A histidine lay exposed on a strand of the target, a bacterial gamma-glutamylcyclotransferase AIG2-like domain-containing protein, amid tyrosines, helical surfaces and acidic loops. The binder facing it was a nanobody, numbered here sequentially along its chain. All structures and changes in binding described here were predicted, and none was measured.

Target: MTAATVYLFSYGTLQDKAVQLANFGRELSGSADAMPGYEQSWVEITDPDVLATSGKTHHPILRPGSENSAPISGTVFQITPEELAAADSYEVSDYKRVSVVLQSGIEAWVYVSA

Starting nanobody: QVQLVESGGGLAKPGGSLRLSCVATGTSSRFSPAGWYRQAPGKDRELVAEINVGGRTNYADSVKGRFTISRDDAKNAVYLQMSDLKSEDTAVYYCNIHFIKLYLGQHYLLSYWGQGTRVTVSS

In silico complex, binder last:
Amino acid sequence: MTAATVYLFSYGTLQDKAVQLANFGRELSGSADAMPGYEQSWVEITDPDVLATSGKTHHPILRPGSENSAPISGTVFQITPEELAAADSYEVSDYKRVSVVLQSGIEAWVYVSA
Amino acid sequence: QVQLVESGGGLAKPGGSLRLSCVATGTSSRFSPAGWYRQAPGKDRELVAEINVGGRTNYADSVKGRFTISRDDAKNAVYLQMSDLKSEDTAVYYCNIHFIKLYLGQHYLLSYWGQGTRVTVSS
């Protein structure tokens, strides 16, 4: 039963079906949307397991931007509060979950670097 | 880093039972999905059983009704109970465990394999 819902915005890997299945046990349904007020840049991946598994050398990171920053494109998902808790990994790393208003007007959660 | 330790293999007679264990160390993250694969000499590695984060299981046709996969999330362990063993079950069994890691705001699906544990079923 999933009567209560929240929105989660992803600009990255959570858009992948394999990640969704592993984290939630199901594929998520979502809609294209965009997040204003942030800027995307790239940082080098230093975690050896992430390097080995992802096949990537650099990682997108969001930082606060300005009203002139182009919105960050992504997908907004409708999930349950229980699923949001499952998306919170407790592996020790520098990240946080914040609430934002998307270009569509939807208020959604998003994971960003702390 | 993350290491998978497999155990429980060995010699069994036809009709016998063995219980394989696979324990992940070096992480406190929850695992999903996980599974057991096997490889007989001269054959390709094949899926035996898998279990996802919600507990849903999938089995190869050749082992349905005889093998049961289970998980213990508190121990980061996955198990394969093998019953009614047949000579065709002789193989090296490998566990495969995935972890989700939230790295700088992105979810990564990390995949690890054990070194294998040998199961021999012979009269």
């Amino acid at each position: 039963m999933t009567a209560a819902t929240v929105y989660l915005f992803s600009y990255g890997t959570l858009q992948d079906k394999a990640v969704q299945l592993a984290n939630f046990g199901r594929e998520l349904s979502g809609s294209a949307d965009a997040m204003p007020g942030y800027e995307q840049s790239w940082v080098e991946i230093t975690d050896p397991d992430v390097l080995a598994t992802s096949g990537k050398t650099h990682h997108p990171i969001l930082r606060p931007g300005s009203e002139n920053s182009a919105p960050i494109s992504g997908t907004v998902f409708q999930i349950t509060p229980e699923e949001l808790a499952a998306a919170d990994s407790y592996e020790v790393s520098d990240y946080k979950r914040v609430s934002v208003v998307l270009q569509s007007g939807i208020e959604a959660w998003v994971y960003v670097s702390a | 880093q993350v290491q998978l330790v497999e155990s429980g293999g060995g010699l069994a007679k036809p009709g016998g039972s063995l219980r394989l264990s696979c324990v992940a160390t070096g992480t406190s993250s929850r695992f999903s999905p996980a599974g057991w694969y096997r490889q007989a000499p001269g054959k390709d590695r094949e899926l035996v059983a898998e279990i996802n984060v919600g507990g849903r299981t999938n089995y190869a046709d050749s082992v349905k009704g005889r093998f049961t996969i289970s998980r213990d999330d508190a121990k980061n362990a996955v198990y394969l109970q093998m019953s009614d063993l047949k000579s065709e079950d002789t193989a090296v069994y490998y566990c495969n465990i995935h972890f989700i890691k939230l790295y700088l705001g992105q979810h990564y699906l990390l995949s690890y394999w054990g070194q294998g544990t040998r199961v021999t079923v012979s009269s």

That histidine was H59, and the nanobody's CDR3 loop gathered Y103, L104, Q106 and Y108 around it. CDR1 rested against the target's A22. This design was the first lead, and each variant was built on the current lead and compared with it.

## Variant 1: R56S and Y103D

Under R56S and Y103D, predicted affinity moved downward. In CDR2, R56 had only grazed the target's G25, but Y103 had lain against target residues I45, D47, V50 and H59 and hydrogen-bonded to T46. The variant had no reliable pose. Aspartate may have both surrendered the ring's packing and repelled D47.

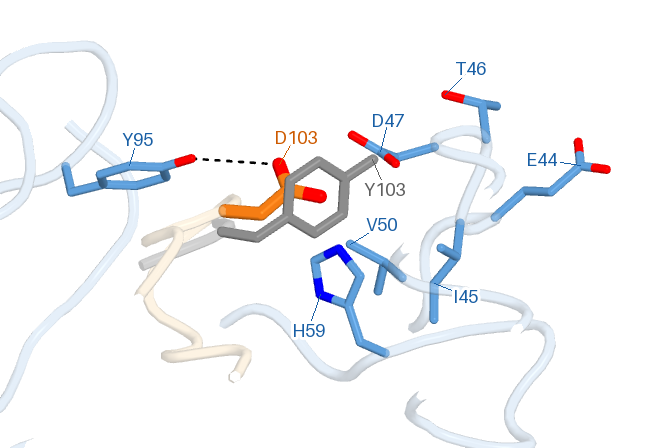
Y103D near I45, T46, D47, V50 and H59, with the old side chain gray, the new one orange and target residues blue. Dashes in these pictures mark polar contacts in a single prediction; the description keeps to bonds found in a majority of the models.

## Variant 2: S28G

Modelled engagement of the target by the S28G variant persisted essentially unchanged. This CDR1 serine had brushed the target's Y90, and glycine brushed Y90 and E91. Small gains elsewhere, including R30 packing against the target's Y90, brought no clear advantage.

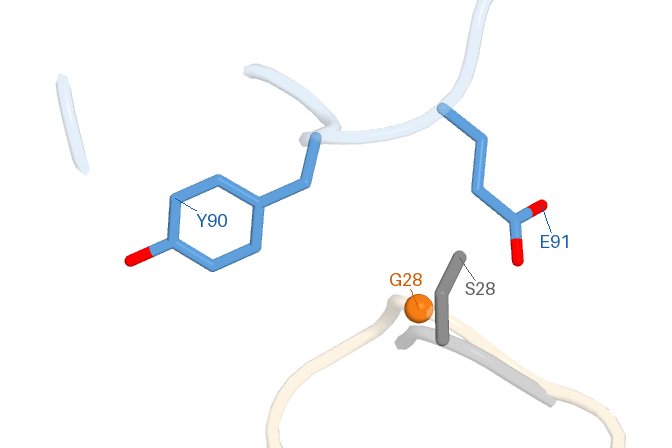
S28G beside target residues Y90 and E91.

## Variant 3: H107I

My reading of the prediction for H107I was a probable loss in affinity. The CDR3 histidine had nestled against the target's L14 and Y111 and hydrogen-bonded to the A87 backbone. Isoleucine kept the main-chain bond to the target's T13 but leaned on V19 instead. The niche apparently suited a flat, polar ring better than a branched hydrocarbon.

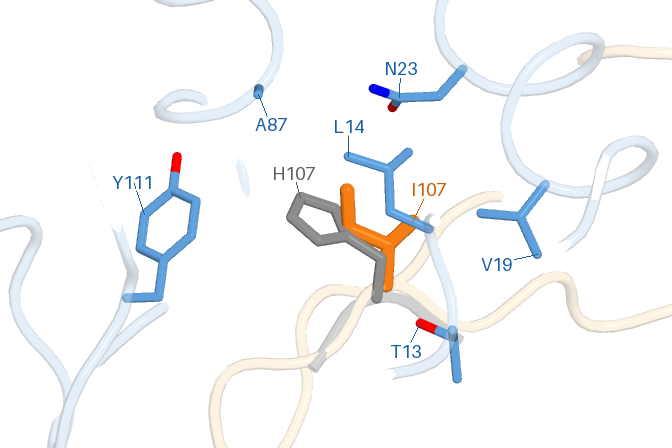
H107I among target residues T13, L14, V19, A87 and Y111.

## Variant 4: L109F and Y112L

With L109F and Y112L, the computed binding was likely looser than the current lead's. In CDR3, L109 had covered the target's A18 and A22, while Y112 had hydrogen-bonded to its D49. No dependable pose emerged. Either crowding by phenylalanine or loss of the tyrosine hydroxyl could have been responsible.

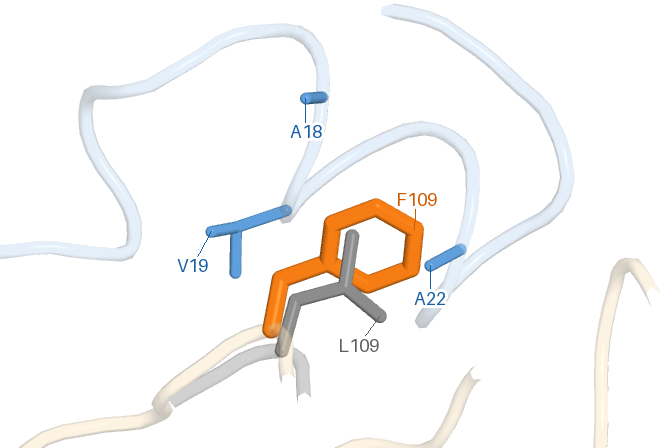
L109F facing target residues A18, V19 and A22.

## Variant 5: R56S

Computationally, the binder carrying R56S alone bound comparably to the current lead. Arginine's glancing touch on the target's G25 gave way to no lasting contact, at no evident cost. This pointed to Y103D as the cause of the first variant's decline.

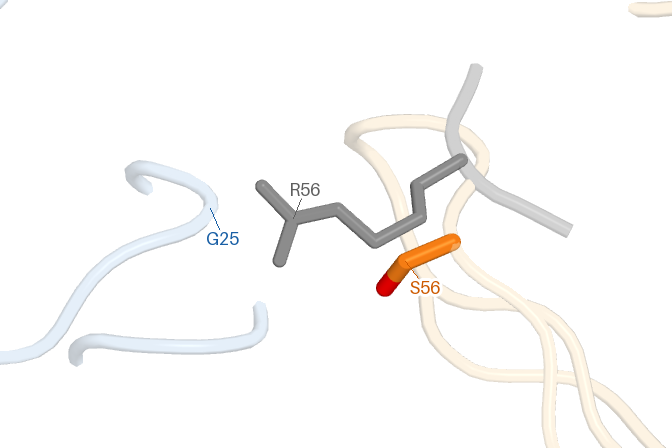
R56S near target residue G25.

## Variant 6: G105N and L109Y

G105N with L109Y made predicted binding much weaker. G105 in CDR3 had sat close to the target's Y11, Y95 and Y111, and L109 against its A18 and A22. The variant could not be placed with confidence. Both swaps added bulk, so crowding was plausible at either position.

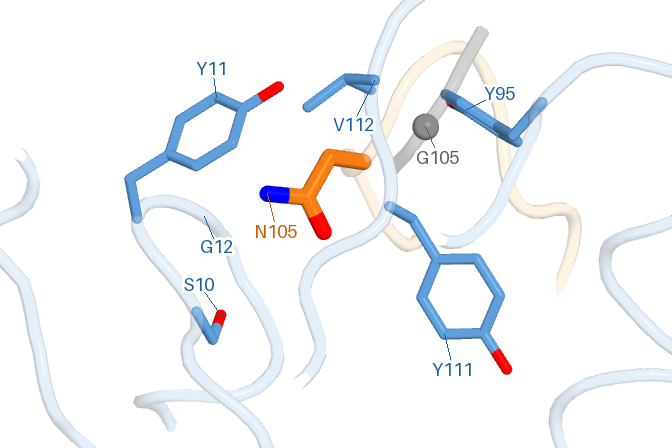
G105N among target residues Y11, Y95, Y111 and V112.

## Variant 7: R56I and K101G

Under R56I and K101G, modelled affinity fell. Isoleucine 56 found no stable contact. Glycine 101 gave up the CDR3 lysine's salt bridge to the target's D47 and merely skimmed Y90 and V92. Since position 56 had tolerated serine, the lost charge pair was the likelier cause, though it was not tested alone.

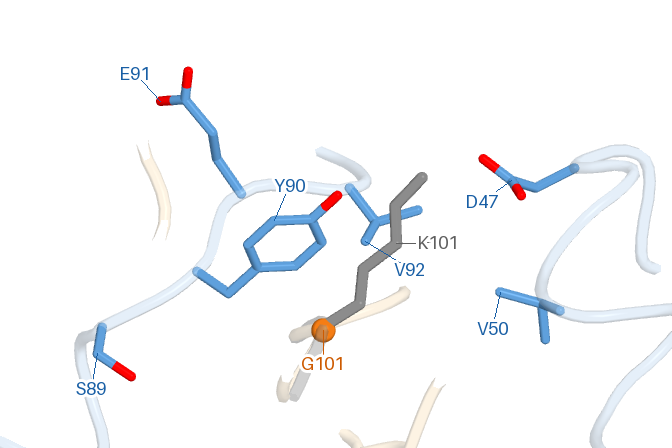
K101G with target residues D47, Y90 and V92.

## Variant 8: R30Y and L104T

Predicted engagement by the variant with R30Y and L104T held steady. CDR1 position 30 stayed peripheral, trading light contact with the target's A86 and Y90 for a touch on N23. Threonine 104 hydrogen-bonded to the target's H59 where leucine had packed, while Q106 lost its bond to the target's Y11. These changes may have offset one another.

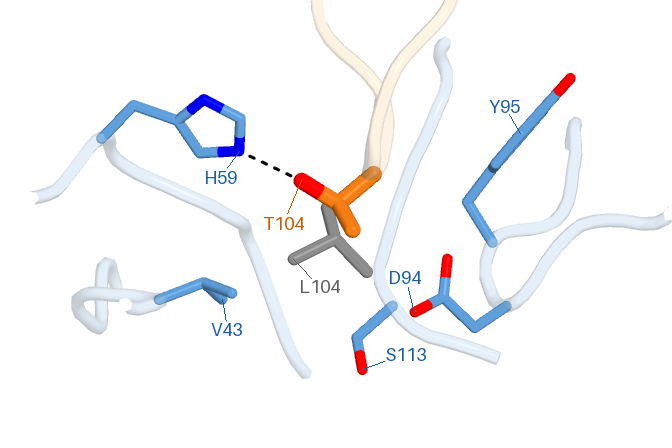
L104T near target residues H59, D94 and S113.

## Variant 9: G105R

I read the prediction for G105R as a probable drop in affinity. Glycine had fitted beside the target's Y11, Y95 and Y111, whereas arginine left the pose uncertain. This single swap suggested little room for a side chain, or a turn that needed glycine's backbone freedom.

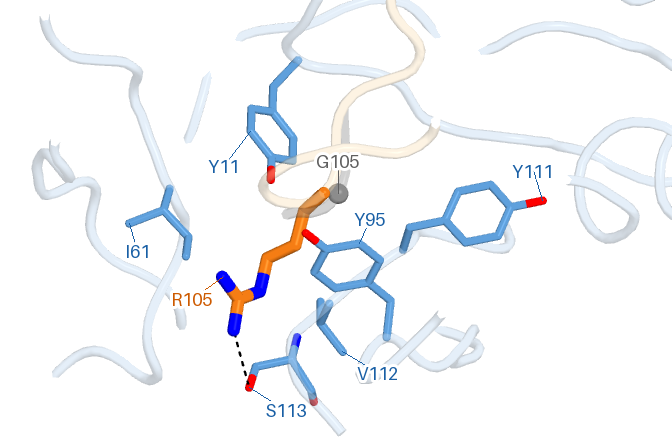
G105R among target residues Y11, Y95 and Y111.

## Variant 10: R30Y and L104I

With R30Y and L104I, computed binding was likely on par with the current lead's. Tyrosine 30 now rested on the target's S89, and isoleucine extended position 104's contact from the target's H59 to I61 and S113. The wider packing brought no evident benefit, and the starting design remained the lead.

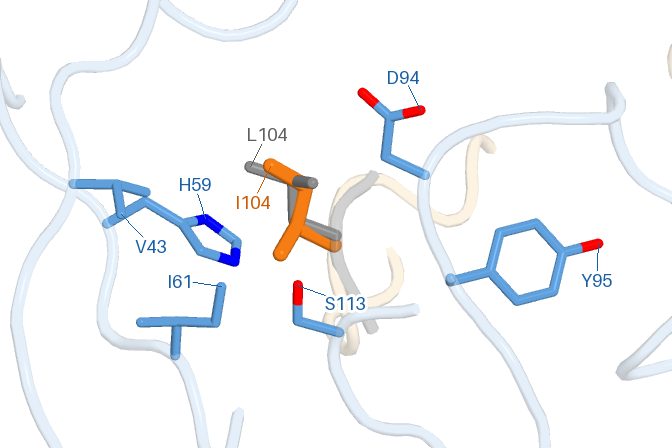
L104I against target residues H59, I61 and S113.

## Variant 11: Y103R

Computationally, the binder carrying Y103R compared favorably with the current lead. Tyrosine's packing and its bonds to the target's T46 gave way to salt bridges with the target's D47 and D94 and contact with V92. Neighboring L104 gained a main-chain hydrogen bond to the target's D94 and packed against D94 and S113. An acidic patch would explain why arginine helped where aspartate had seemed to hurt. This variant became the lead.

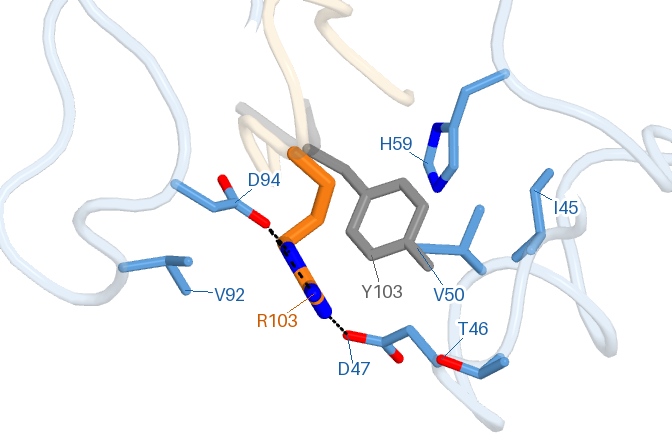
Y103R with target residues T46, D47, V92 and D94.

## Variant 12: L110R and S111D

L110R with S111D made modelled binding far weaker. In CDR3, L110 had lain across the target's helical D49, V50 and T53, and S111 had just reached T53. No trustworthy pose remained. Lost nonpolar packing or a new acid near D49 could have explained the decline.

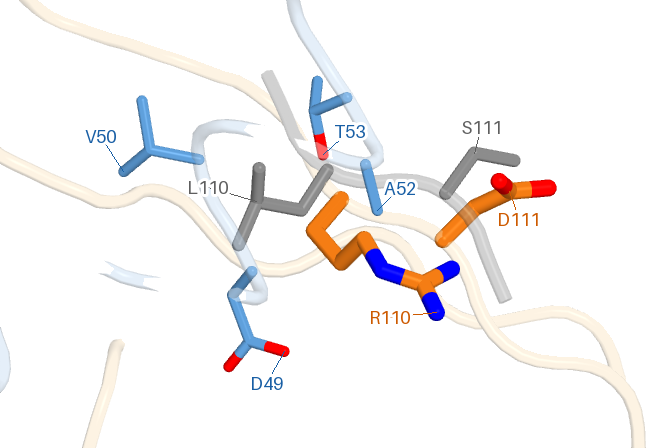
L110R and S111D beside target residues D49, V50 and T53.

## Variant 13: G105A and H107D

Under G105A and H107D, predicted affinity dropped sharply, and the pose became unresolved. Alanine added a methyl group where glycine had approached the target's tyrosines. Aspartate replaced the ring that had packed against the target's L14, A87 and Y111. Both positions had resisted single swaps, so either could have contributed.

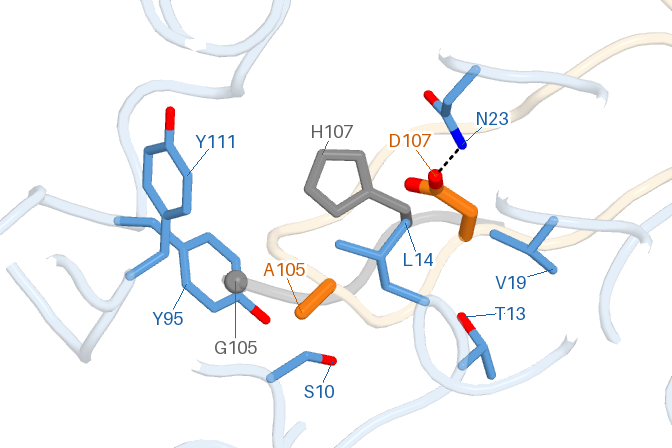
H107D and G105A near target residues T13, L14, Y95 and Y111.

## Variant 14: S29T

Computed engagement by the S29T variant stayed much the same. Threonine preserved the CDR1 serine's hydrogen bond to the target's E91, as suited another small hydroxyl side chain. R103 lost its packing on the target's V92 without apparent penalty.

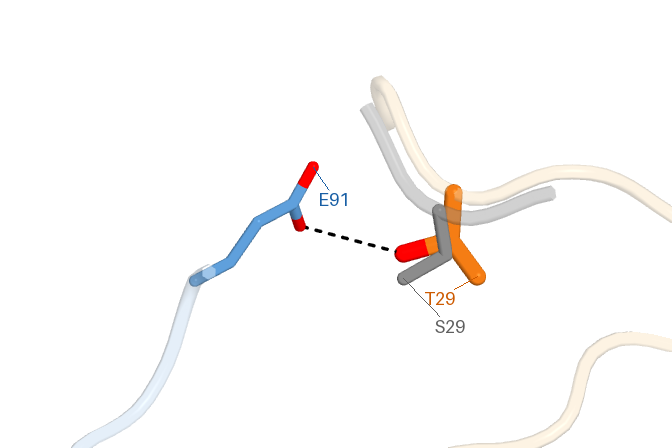
S29T beside target residue E91.

## Variant 15: R30K

For R30K, I took the prediction to mean probably no real difference in affinity. Arginine had skirted the target's N23 and A86, and lysine held no persistent contact, while S32 gained packing on the target's A22. Position 30 again appeared permissive, and the Y103R design remained the lead.

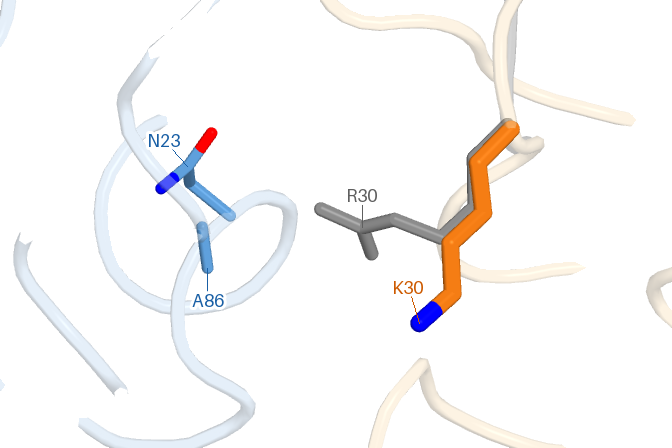
R30K near target residues N23 and A86.

## Variant 16: S29T and G54K

With S29T and G54K, modelled binding was likely tighter than the current lead's. Threonine again kept the bond to the target's E91. In CDR2, lysine lightly reached the target's F24 and G25, where glycine had made no regular contact. Because S29T alone had been neutral, G54K probably supplied the gain, although such faint contact hardly explained it. Both swaps were carried forward.

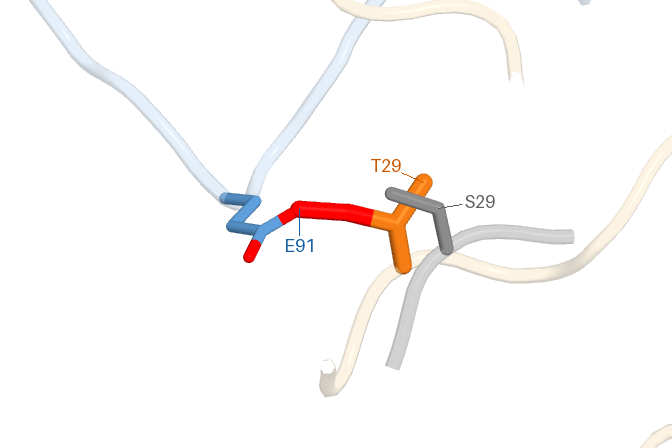
S29T with target residue E91.

## Variant 17: S28G and P33S

Computationally, the binder carrying S28G and P33S bound more favorably than the current lead. In CDR1, position 28 lost its faint contact with the target's E91, and position 33 no longer packed on A22. L104 gained the target's I61, while L109 released A22. These contacts did not account for the improvement. S28G had been neutral in an earlier lead, hinting at P33S without isolating it. Both swaps were kept.

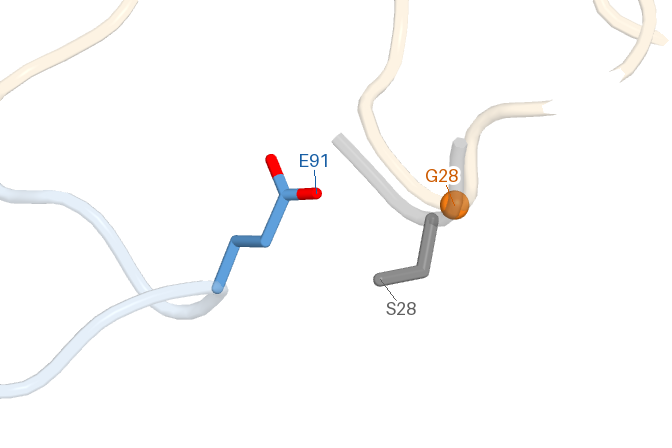
S28G near target residue E91.

## What the target asked of a binder

The best design combined S28G, S29T, P33S, G54K and Y103R. Its predicted binding was far better than the starting design's, with a confidently modelled interface.

Final nanobody: QVQLVESGGGLAKPGGSLRLSCVATGTGTRFSSAGWYRQAPGKDRELVAEINVKGRTNYADSVKGRFTISRDDAKNAVYLQMSDLKSEDTAVYYCNIHFIKLRLGQHYLLSYWGQGTRVTVSS

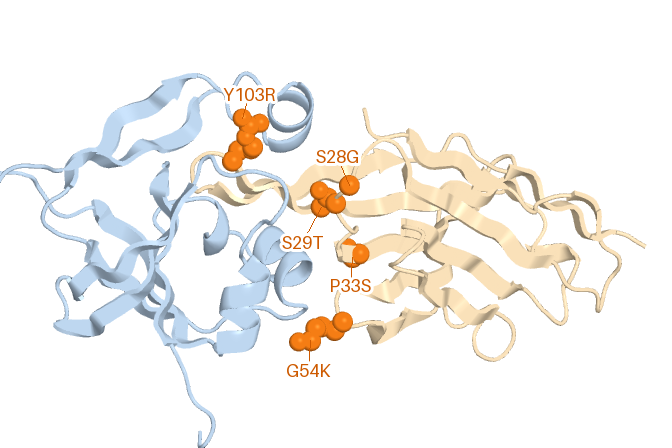
The final complex, with the target pale blue, the binder pale orange and side chains that differ from the start as orange spheres.

The predictions favored an interface carried by CDR3, with positive charge at binder positions 101 and 103 facing the target's D47 and, for 103, D94. They favored glycine at 105 beside the target's tyrosines, and histidine at 107 against its L14, A87 and Y111. Position 104, by the target's H59, tolerated leucine, isoleucine or threonine.

The nanobody's I100, L102, Q106 and Y108 supplied packing and hydrogen bonds but were never swapped. L109, L110 and Y112 seemed worth retaining against the target's helices, though they were changed only in pairs of swaps. Outside CDR3, a small hydroxyl side chain at 29 suited the target's E91, lysine at 54 and serine at 33 accompanied predicted gains, and positions 28, 30 and 56 appeared forgiving.

The predictions argued against an acid at 103, added bulk at 105 and removal of the ring at 107, and more tentatively against losing the charge at 101, placing aromatics at 109 or putting charges at 110 and 111.